# A minibinder and its variants against a Leptospira nucleotidyltransferase domain

Target, a polymerase beta nucleotidyltransferase domain-containing protein from Leptospira: MKIETKKELIEELTKIKPILNNDFGVLKIGIFGSFAKDTVNSNSDVDLLVEMKSPDFDSFVGLKIFLENLFERNVDLVRKRNQIKPSFLNRIQKDIINV

Starting minibinder, 94 residues: HLSPAERAQAERERFINAELVRRIIEVLKELGGDKVKAKRKILQIIREQKRESAAAGYSEVVELAEALIQAVKQSTSMKHLQRFMERLLDEILD

Here is the predicted structure of the unmutated complex.
């Protein structure tokens, strides 16, 4: 089912957190962008900041695939890491919703 | 801990993965306006690398290539695919 609202996204992410941890090593997940700001339209991406146990590249790609199939939207997946630009973090930090 | 031989292979595999992703990005920059042609060319590149790496025993490259094939097949937006590949390249080079 296509995810259309912030509420639906939060509910689905909460429900699947055990799968995200067990299958993809996700430790923390936050929503940013249009879904966090409640400015969603039919073309909006789901923007997610994730903290993962291991920088396993195939798991990162697999996570994107899994979430896009589940949400029926493009997923803009960003992994939290020390090299993230501070300017990026500053822009999203006000609106981020930790799930 | 990795032996010296295992470390050397891991570095070769990391280099190969970075070069593969760079080639994908270049195709997306050149052909991103033609989704069918871009996807066809990208899949050809990935499958060729997968074959060569399987023959060489580079299992980490094969695993990423398999995941990338699925991501490319599933993709409906070349702009979004390019952004994702650029982030993946940053991860590999990190």
């Amino acid at each position: 089912m296509k995810i259309e609202t912030k509420k639906e996204l939060i509910e689905e992410l909460t429900k699947i957190k055990p799968i995200l941890n067990n299958d993809f090593g996700v430790l923390k997940i936050g929503i940013f962008g249009s879904f966090a700001k409640d400015t969603v339209n039919s073309n909006s991406d789901v923007d997610l900041l994730v903290e993962m146990k291991s920088p396993d590249f195939d798991s990162f790609v697999g996570l994107k695939i899994f979430l896009e199939n589940l949400f029926e939207r493009n997923v803009d997946l960003v992994r939290k890491r020390n090299q993230i630009k501070p300017s990026f973090l500053n822009r999203i930090q006000k609106d981020i919703i930790n799930v | 801990h990795l032996s010296p031989a295992e470390r050397a292979q891991a570095e070769r595999e990391r280099f190969i993965n970075a070069e593969l992703v760079r080639r994908i990005i270049e195709v997306l920059k050149e052909l991103g306006g033609d989704k069918v042609k871009a996807k066809r060319k990208i899949l050809q590149i990935i499958r060729e690398q997968k074959r060569e790496s399987a023959a060489a025993g580079y299992s980490e490259v094969v695993e990423l290539a398999e995941a990338l094939i699925q991501a490319v097949k599933q993709s409906t937006s070349m702009k979004h695919l390019q952004r994702f590949m650029e982030r993946l390249l940053d991860e590999i080079l990190d």

The site centred on a hydrophobic helical surface of the target, formed by Phe57, Phe60, Val61 and Ile65 and bordered by acidic Asp45, Asp58 and Asp76 and basic Lys64, Arg79 and Arg81. The starting binder covered it mainly with helices 3 and 4.

All structures and binding effects described here, however plausible, were computed and not measured. Each trial was compared with the parent sequence, the best design up to that point.

## Trial 1: Q74L

The Q74L variant was predicted to bind less tightly than the parent sequence. In binder helix 3, Gln74 had rested against target Ile65 and hydrogen-bonded to its backbone and to Glu68 and Asn69. Leucine, whose side chain cannot form such bonds, only grazed Ile65 and Asn69. This polar edge may be a poor place for a hydrophobic residue.

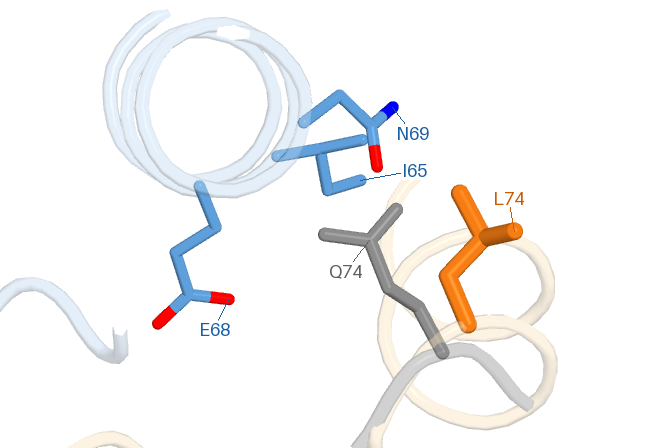
Q74L beside target Ile65, Glu68 and Asn69, with the old side chain gray, the new one orange and target residues blue. Each close-up shows one of several predicted models, with close polar atoms joined by dashes; the discussion ignores those that don't recur across predictions.

## Trial 2: A71R and D90W

With A71R and D90W, the modelled binder held the target far less firmly. Ala71 in helix 3 had nestled against target Ile65, while Asp90 in helix 4 had brushed target Arg81. The variant could not be placed reliably. Crowding was a possible cause, but neither enlargement was tested alone.

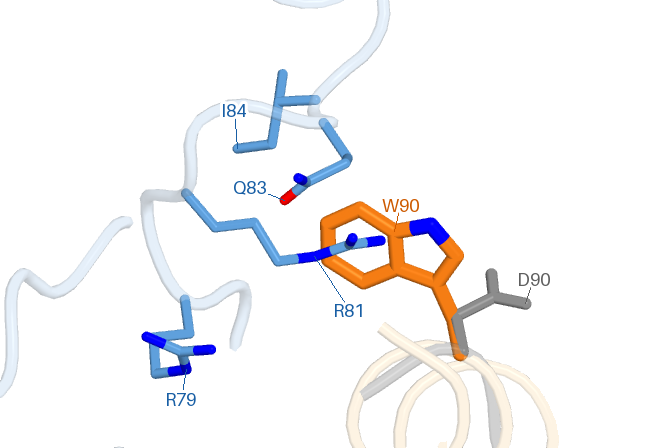
D90W, overlaid on the parent pose, near target Arg79, Arg81 and Gln83.

## Trial 3: F84Y and E91R

The binder carrying F84Y and E91R fell far short of the parent sequence in predicted binding. In helix 4, Phe84 had sat against target Phe60, Val61 and Lys64, and Glu91 had formed salt bridges with target Arg79 and Arg81. No dependable complex emerged. Burial of the tyrosine hydroxyl or repulsion between arginines could have contributed.

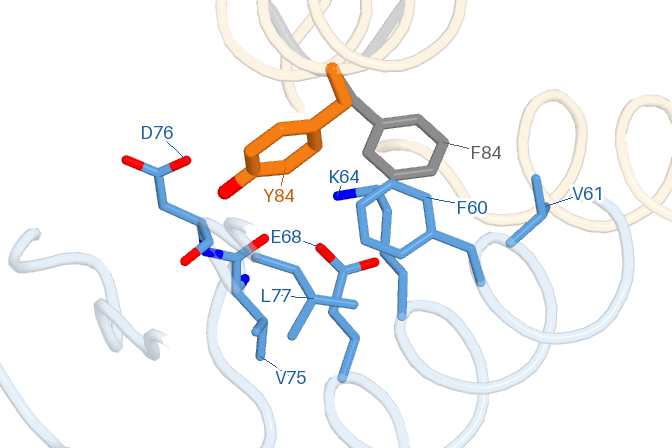
F84Y, overlaid on the parent pose, near target Phe60, Val61 and Lys64.

## Trial 4: L64F

Under L64F, computed binding was worse. Both leucine and phenylalanine at this helix 3 position lay against target Phe57, so the contacts did not explain the loss.

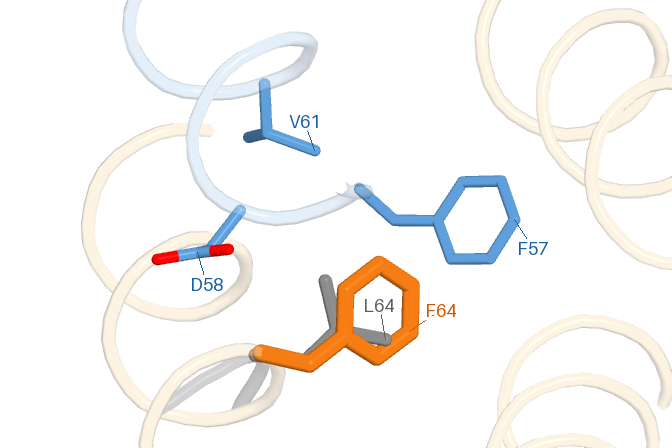
L64F beside target Phe57, Asp58 and Val61.

## Trial 5: L68I and S77N

For L68I with S77N, the predicted change in binding was negligible, and the parent sequence was kept. Leu68 in helix 3 had pressed against target Val61, which isoleucine scarcely reached. In the following binder loop, Asn77 lacked the faint contact of serine with target Asn74. These small losses appeared tolerable.

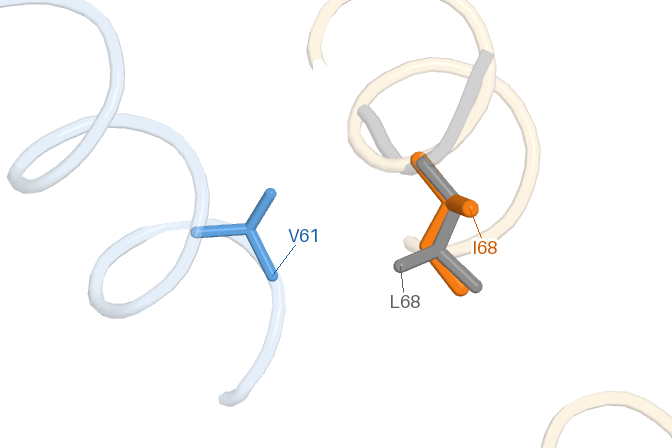
L68I beside target Val61.

## Trial 6: E63Y and Q74N

After E63Y and Q74N, predicted affinity was roughly maintained, and neither mutation was adopted. In helix 3, Tyr63 still touched target Asp58 but removed the like charge of Glu63, whereas the shorter Asn74 lost the hydrogen bonds of glutamine. A gain may have offset a loss, or both effects may have been small.

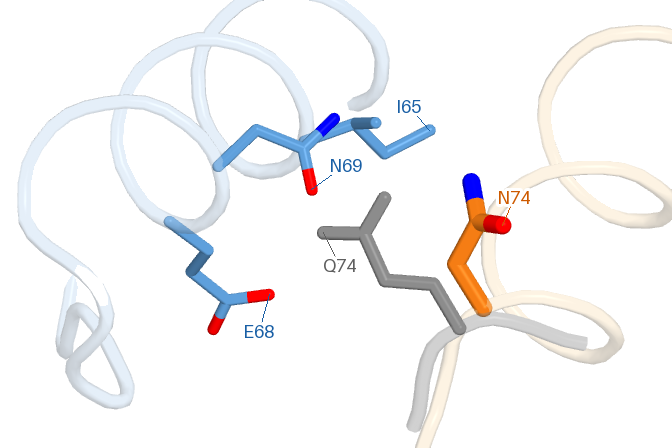
Q74N beside target Ile65, Glu68 and Asn69.

## Trial 7: H80E and D94H

The variant with H80E and D94H was expected to bind far less tightly. His80 in helix 4 had hydrogen-bonded to target Lys64 and the Val75 backbone, and the binder's terminal Asp94 had paired with target Arg81. The new arrangement was uncertain, but adding an acid near target Asp45 and Asp76 and removing a salt bridge were both plausible costs.

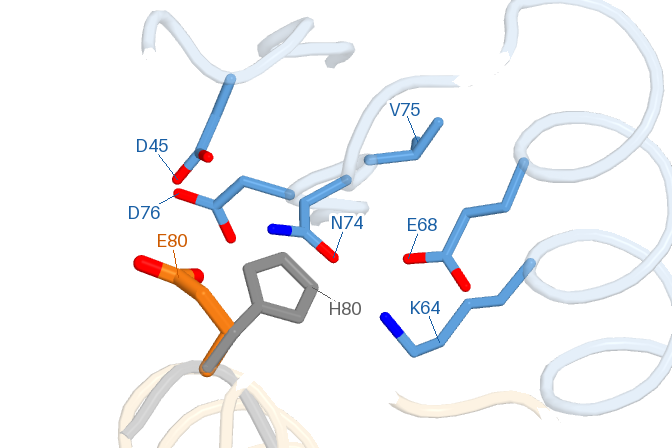
H80E, overlaid on the parent pose, near target Asp45, Lys64 and Asp76.

## Trial 8: A67M and I92L

With A67M and I92L, the binder was predicted to hold the target less firmly. Position 67 in helix 3 still met target Asp58 and Val61, and position 92 in helix 4 still met target Phe57. Elsewhere, binder Gln70 settled against target Ile65 and binder Arg83 lost its salt bridge to target Asp76, suggesting a shifted fit.

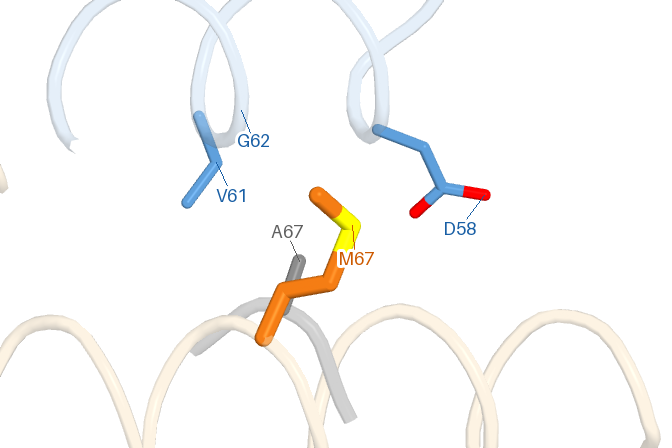
A67M beside target Asp58, Val61 and Gly62.

## Trial 9: Q70E and L88I

The binder carrying Q70E and L88I greatly underperformed the parent sequence in computed binding. Gln70 in helix 3 had only skimmed target Ile65, while Leu88 in helix 4 had covered target Phe57 and Val61. Branching nearer the backbone might have disturbed that packing, although the pose was unreliable and the added charge could also have mattered.

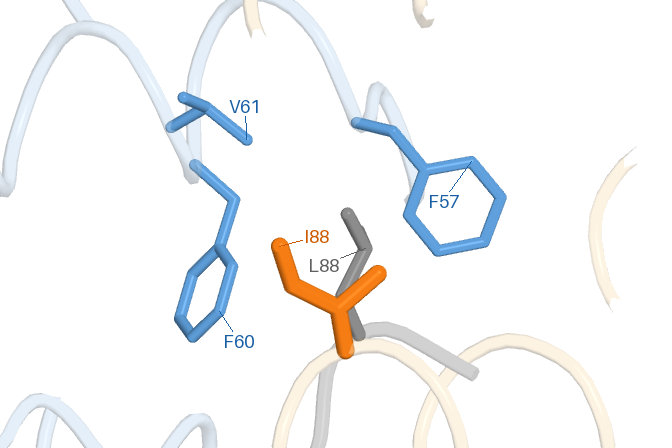
L88I beside target Phe57, Phe60 and Val61.

## Trial 10: L68R

Under L68R, predicted binding was far worse, with no well-defined complex. Binder Leu68 had contacted target Val61. Given the earlier tolerance of isoleucine, this hydrophobic position probably could not accommodate a long, charged side chain.

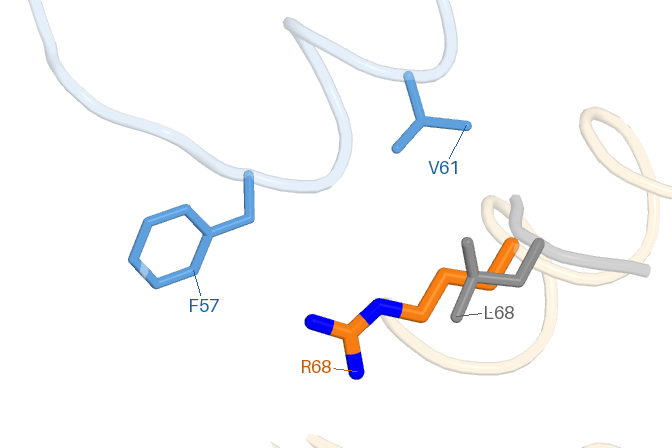
L68R, overlaid on the parent pose, near target Phe57 and Val61.

## Trial 11: H80N and F84Y

For H80N with F84Y, the computed change in binding was a large decrease. Both original binder residues had contacted target Lys64, and their replacements could not be positioned with confidence. Tyr84 had now appeared in two poor variants, which cast suspicion on it without isolating its effect.

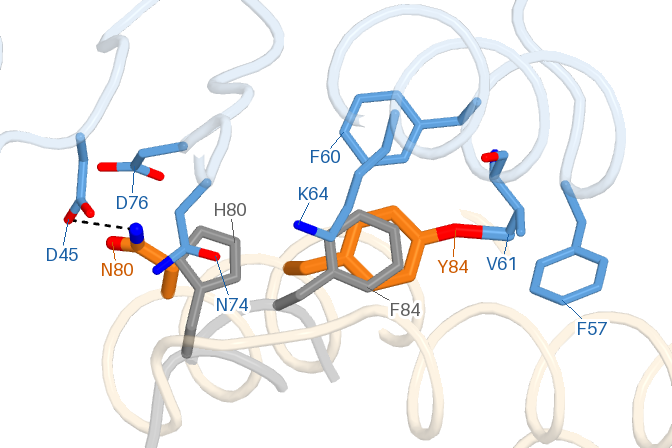
F84Y and H80N beside target Asp45, Phe60, Val61 and Lys64.

## Trial 12: H80W

After H80W, predicted affinity worsened sharply, and the binding geometry was unresolved. Binder His80 had fitted against target Asn74 while hydrogen-bonding nearby. Tryptophan is larger and lacks the acceptor nitrogen of histidine, so it probably suited this polar niche poorly.

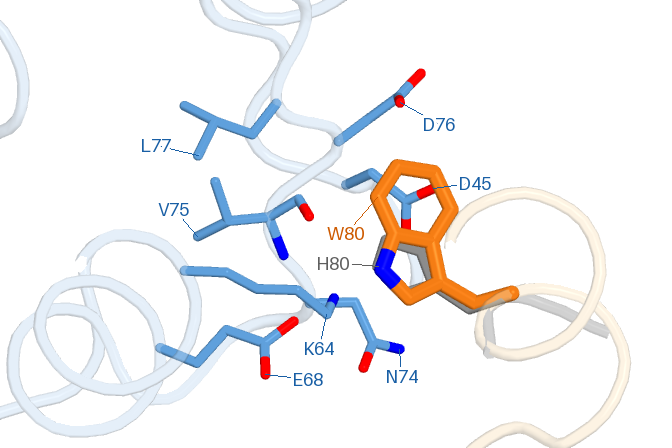
H80W, overlaid on the parent pose, near target Lys64, Asn74 and Val75.

## Trial 13: R83Y and R87W

The variant with R83Y and R87W was expected to bind much less tightly. Both helix 4 arginines had formed salt bridges with target Asp76, and Arg83 also with target Asp45. No trustworthy pose remained, plausibly because neutral rings could not replace this charge pairing.

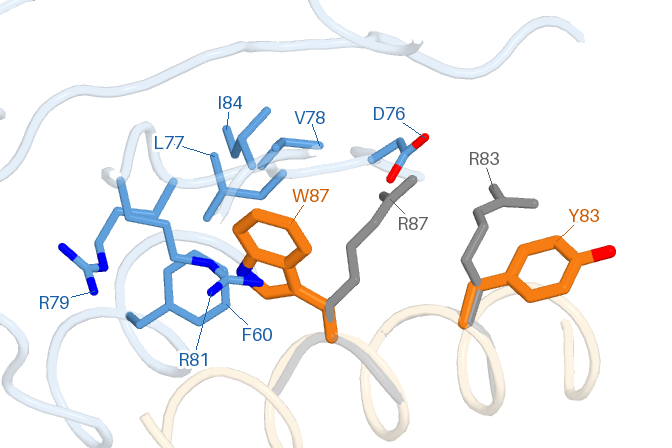
R83Y and R87W, overlaid on the parent pose, near target Phe60, Asp76 and Val78.

## Trial 14: N17M

With N17M, the modelled binder held the target more firmly and became the parent sequence. Asn17 in helix 1 had made no lasting target contact. Methionine reached target Phe57, as did binder Arg14, suggesting that a flexible, nonpolar side chain helped this helix cover the ring. The gain came despite loss of the salt bridge between binder Arg83 and target Asp76.

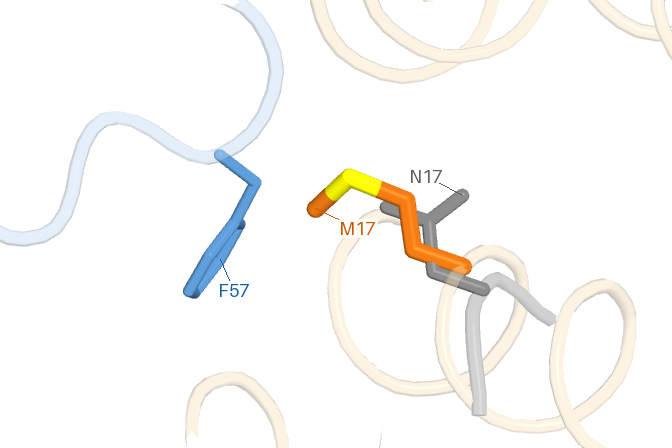
N17M beside target Phe57.

## Trial 15: R14V

The binder carrying R14V underperformed the new parent sequence in predicted binding. Arg14 had leaned on target Phe57, which valine was apparently too short to reach. Binder Arg83 regained its bridge to target Asp76, but this did not compensate.

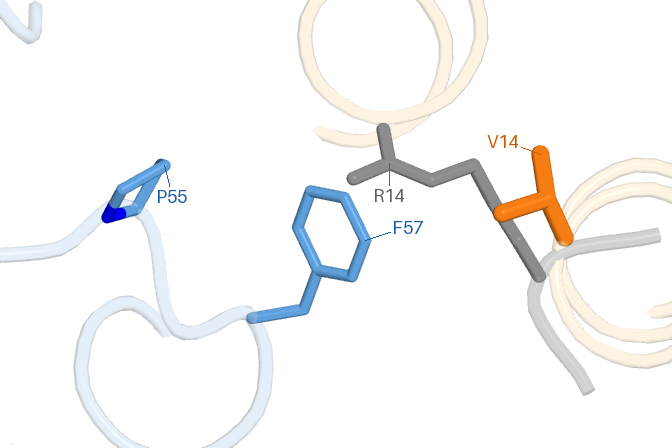
R14V beside target Pro55 and Phe57.

## Trial 16: E63R and E91L

Under E63R and E91L, computed binding was far better, and both mutations joined N17M in the parent sequence. Binder Arg63 replaced a like-charge contact with a salt bridge to target Asp58. Binder Leu91 gave up the salt bridges to target Arg79 and Arg81, but stayed against Phe57 and Arg79 and also reached Phe60. Charge matching and nonpolar packing could each have helped, and their shares were not separated.

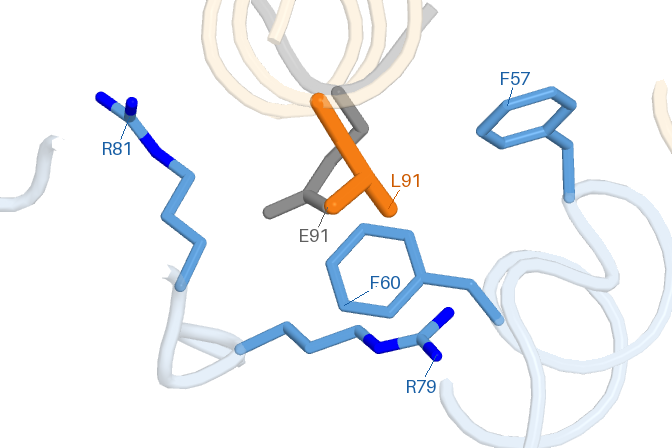
E91L beside target Phe57, Phe60, Arg79 and Arg81.

## Trial 17: L91N

For L91N, the predicted change in binding was an increase, and the mutation was kept. Binder Asn91 still touched target Phe57 and Arg79 but left Phe60, which binder Arg87 and Leu88 now contacted. Binder Asp90 also closed against target Arg81. The smaller, neutral side chain may have let helix 4 seat more closely.

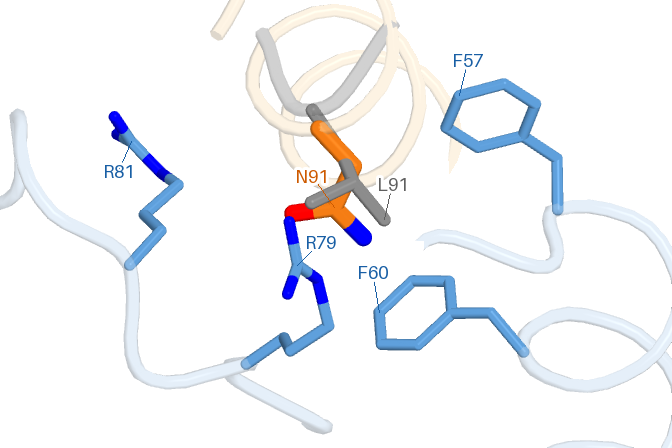
L91N beside target Phe57, Phe60, Arg79 and Arg81.

## The resulting design: N17M, E63R and E91N

The best design, predicted to bind far better than the start, was: HLSPAERAQAERERFIMAELVRRIIEVLKELGGDKVKAKRKILQIIREQKRESAAAGYSEVVRLAEALIQAVKQSTSMKHLQRFMERLLDNILD

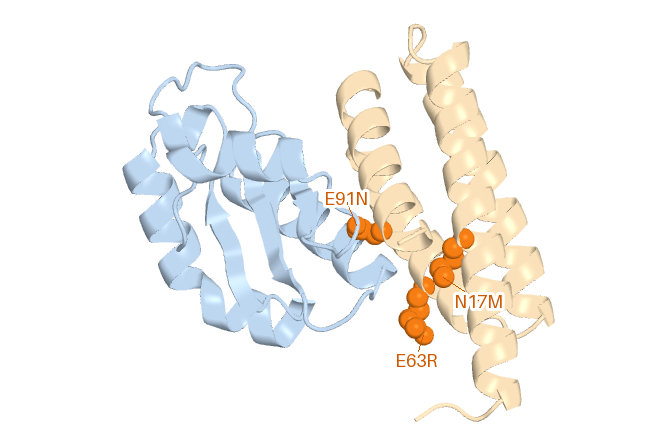
The final complex, with the target pale blue, the binder pale orange and the N17M, E63R and E91N side chains as orange spheres.

## What the target wanted from a binder

The predictions favored broad coverage of target Phe57, Phe60 and Val61. Binder Leu64, Leu68, Phe84, Leu88 and Ile92 supplied the hydrophobic centre, with small alanines at 67 and 71, and the long Met17 and Arg14 extended it over Phe57.

Around that centre they favored complementary charges: binder Arg63 facing target Asp58, Arg83 and Arg87 facing the target's Asp45–Asp76 patch, and Asp90 and Asp94 facing target Arg81. Binder Gln74 and His80 supplied hydrogen bonds, and at position 91 a compact, polar asparagine outranked leucine.

Single mutations argued against valine at binder position 14, phenylalanine at 64, arginine at 68, leucine at 74 and tryptophan at 80. Larger residues at 67 and 71, tyrosine at 84, isoleucine at 88 and aromatic rings at 83 and 87 also accompanied weaker predicted binding, although that evidence came only from paired mutations.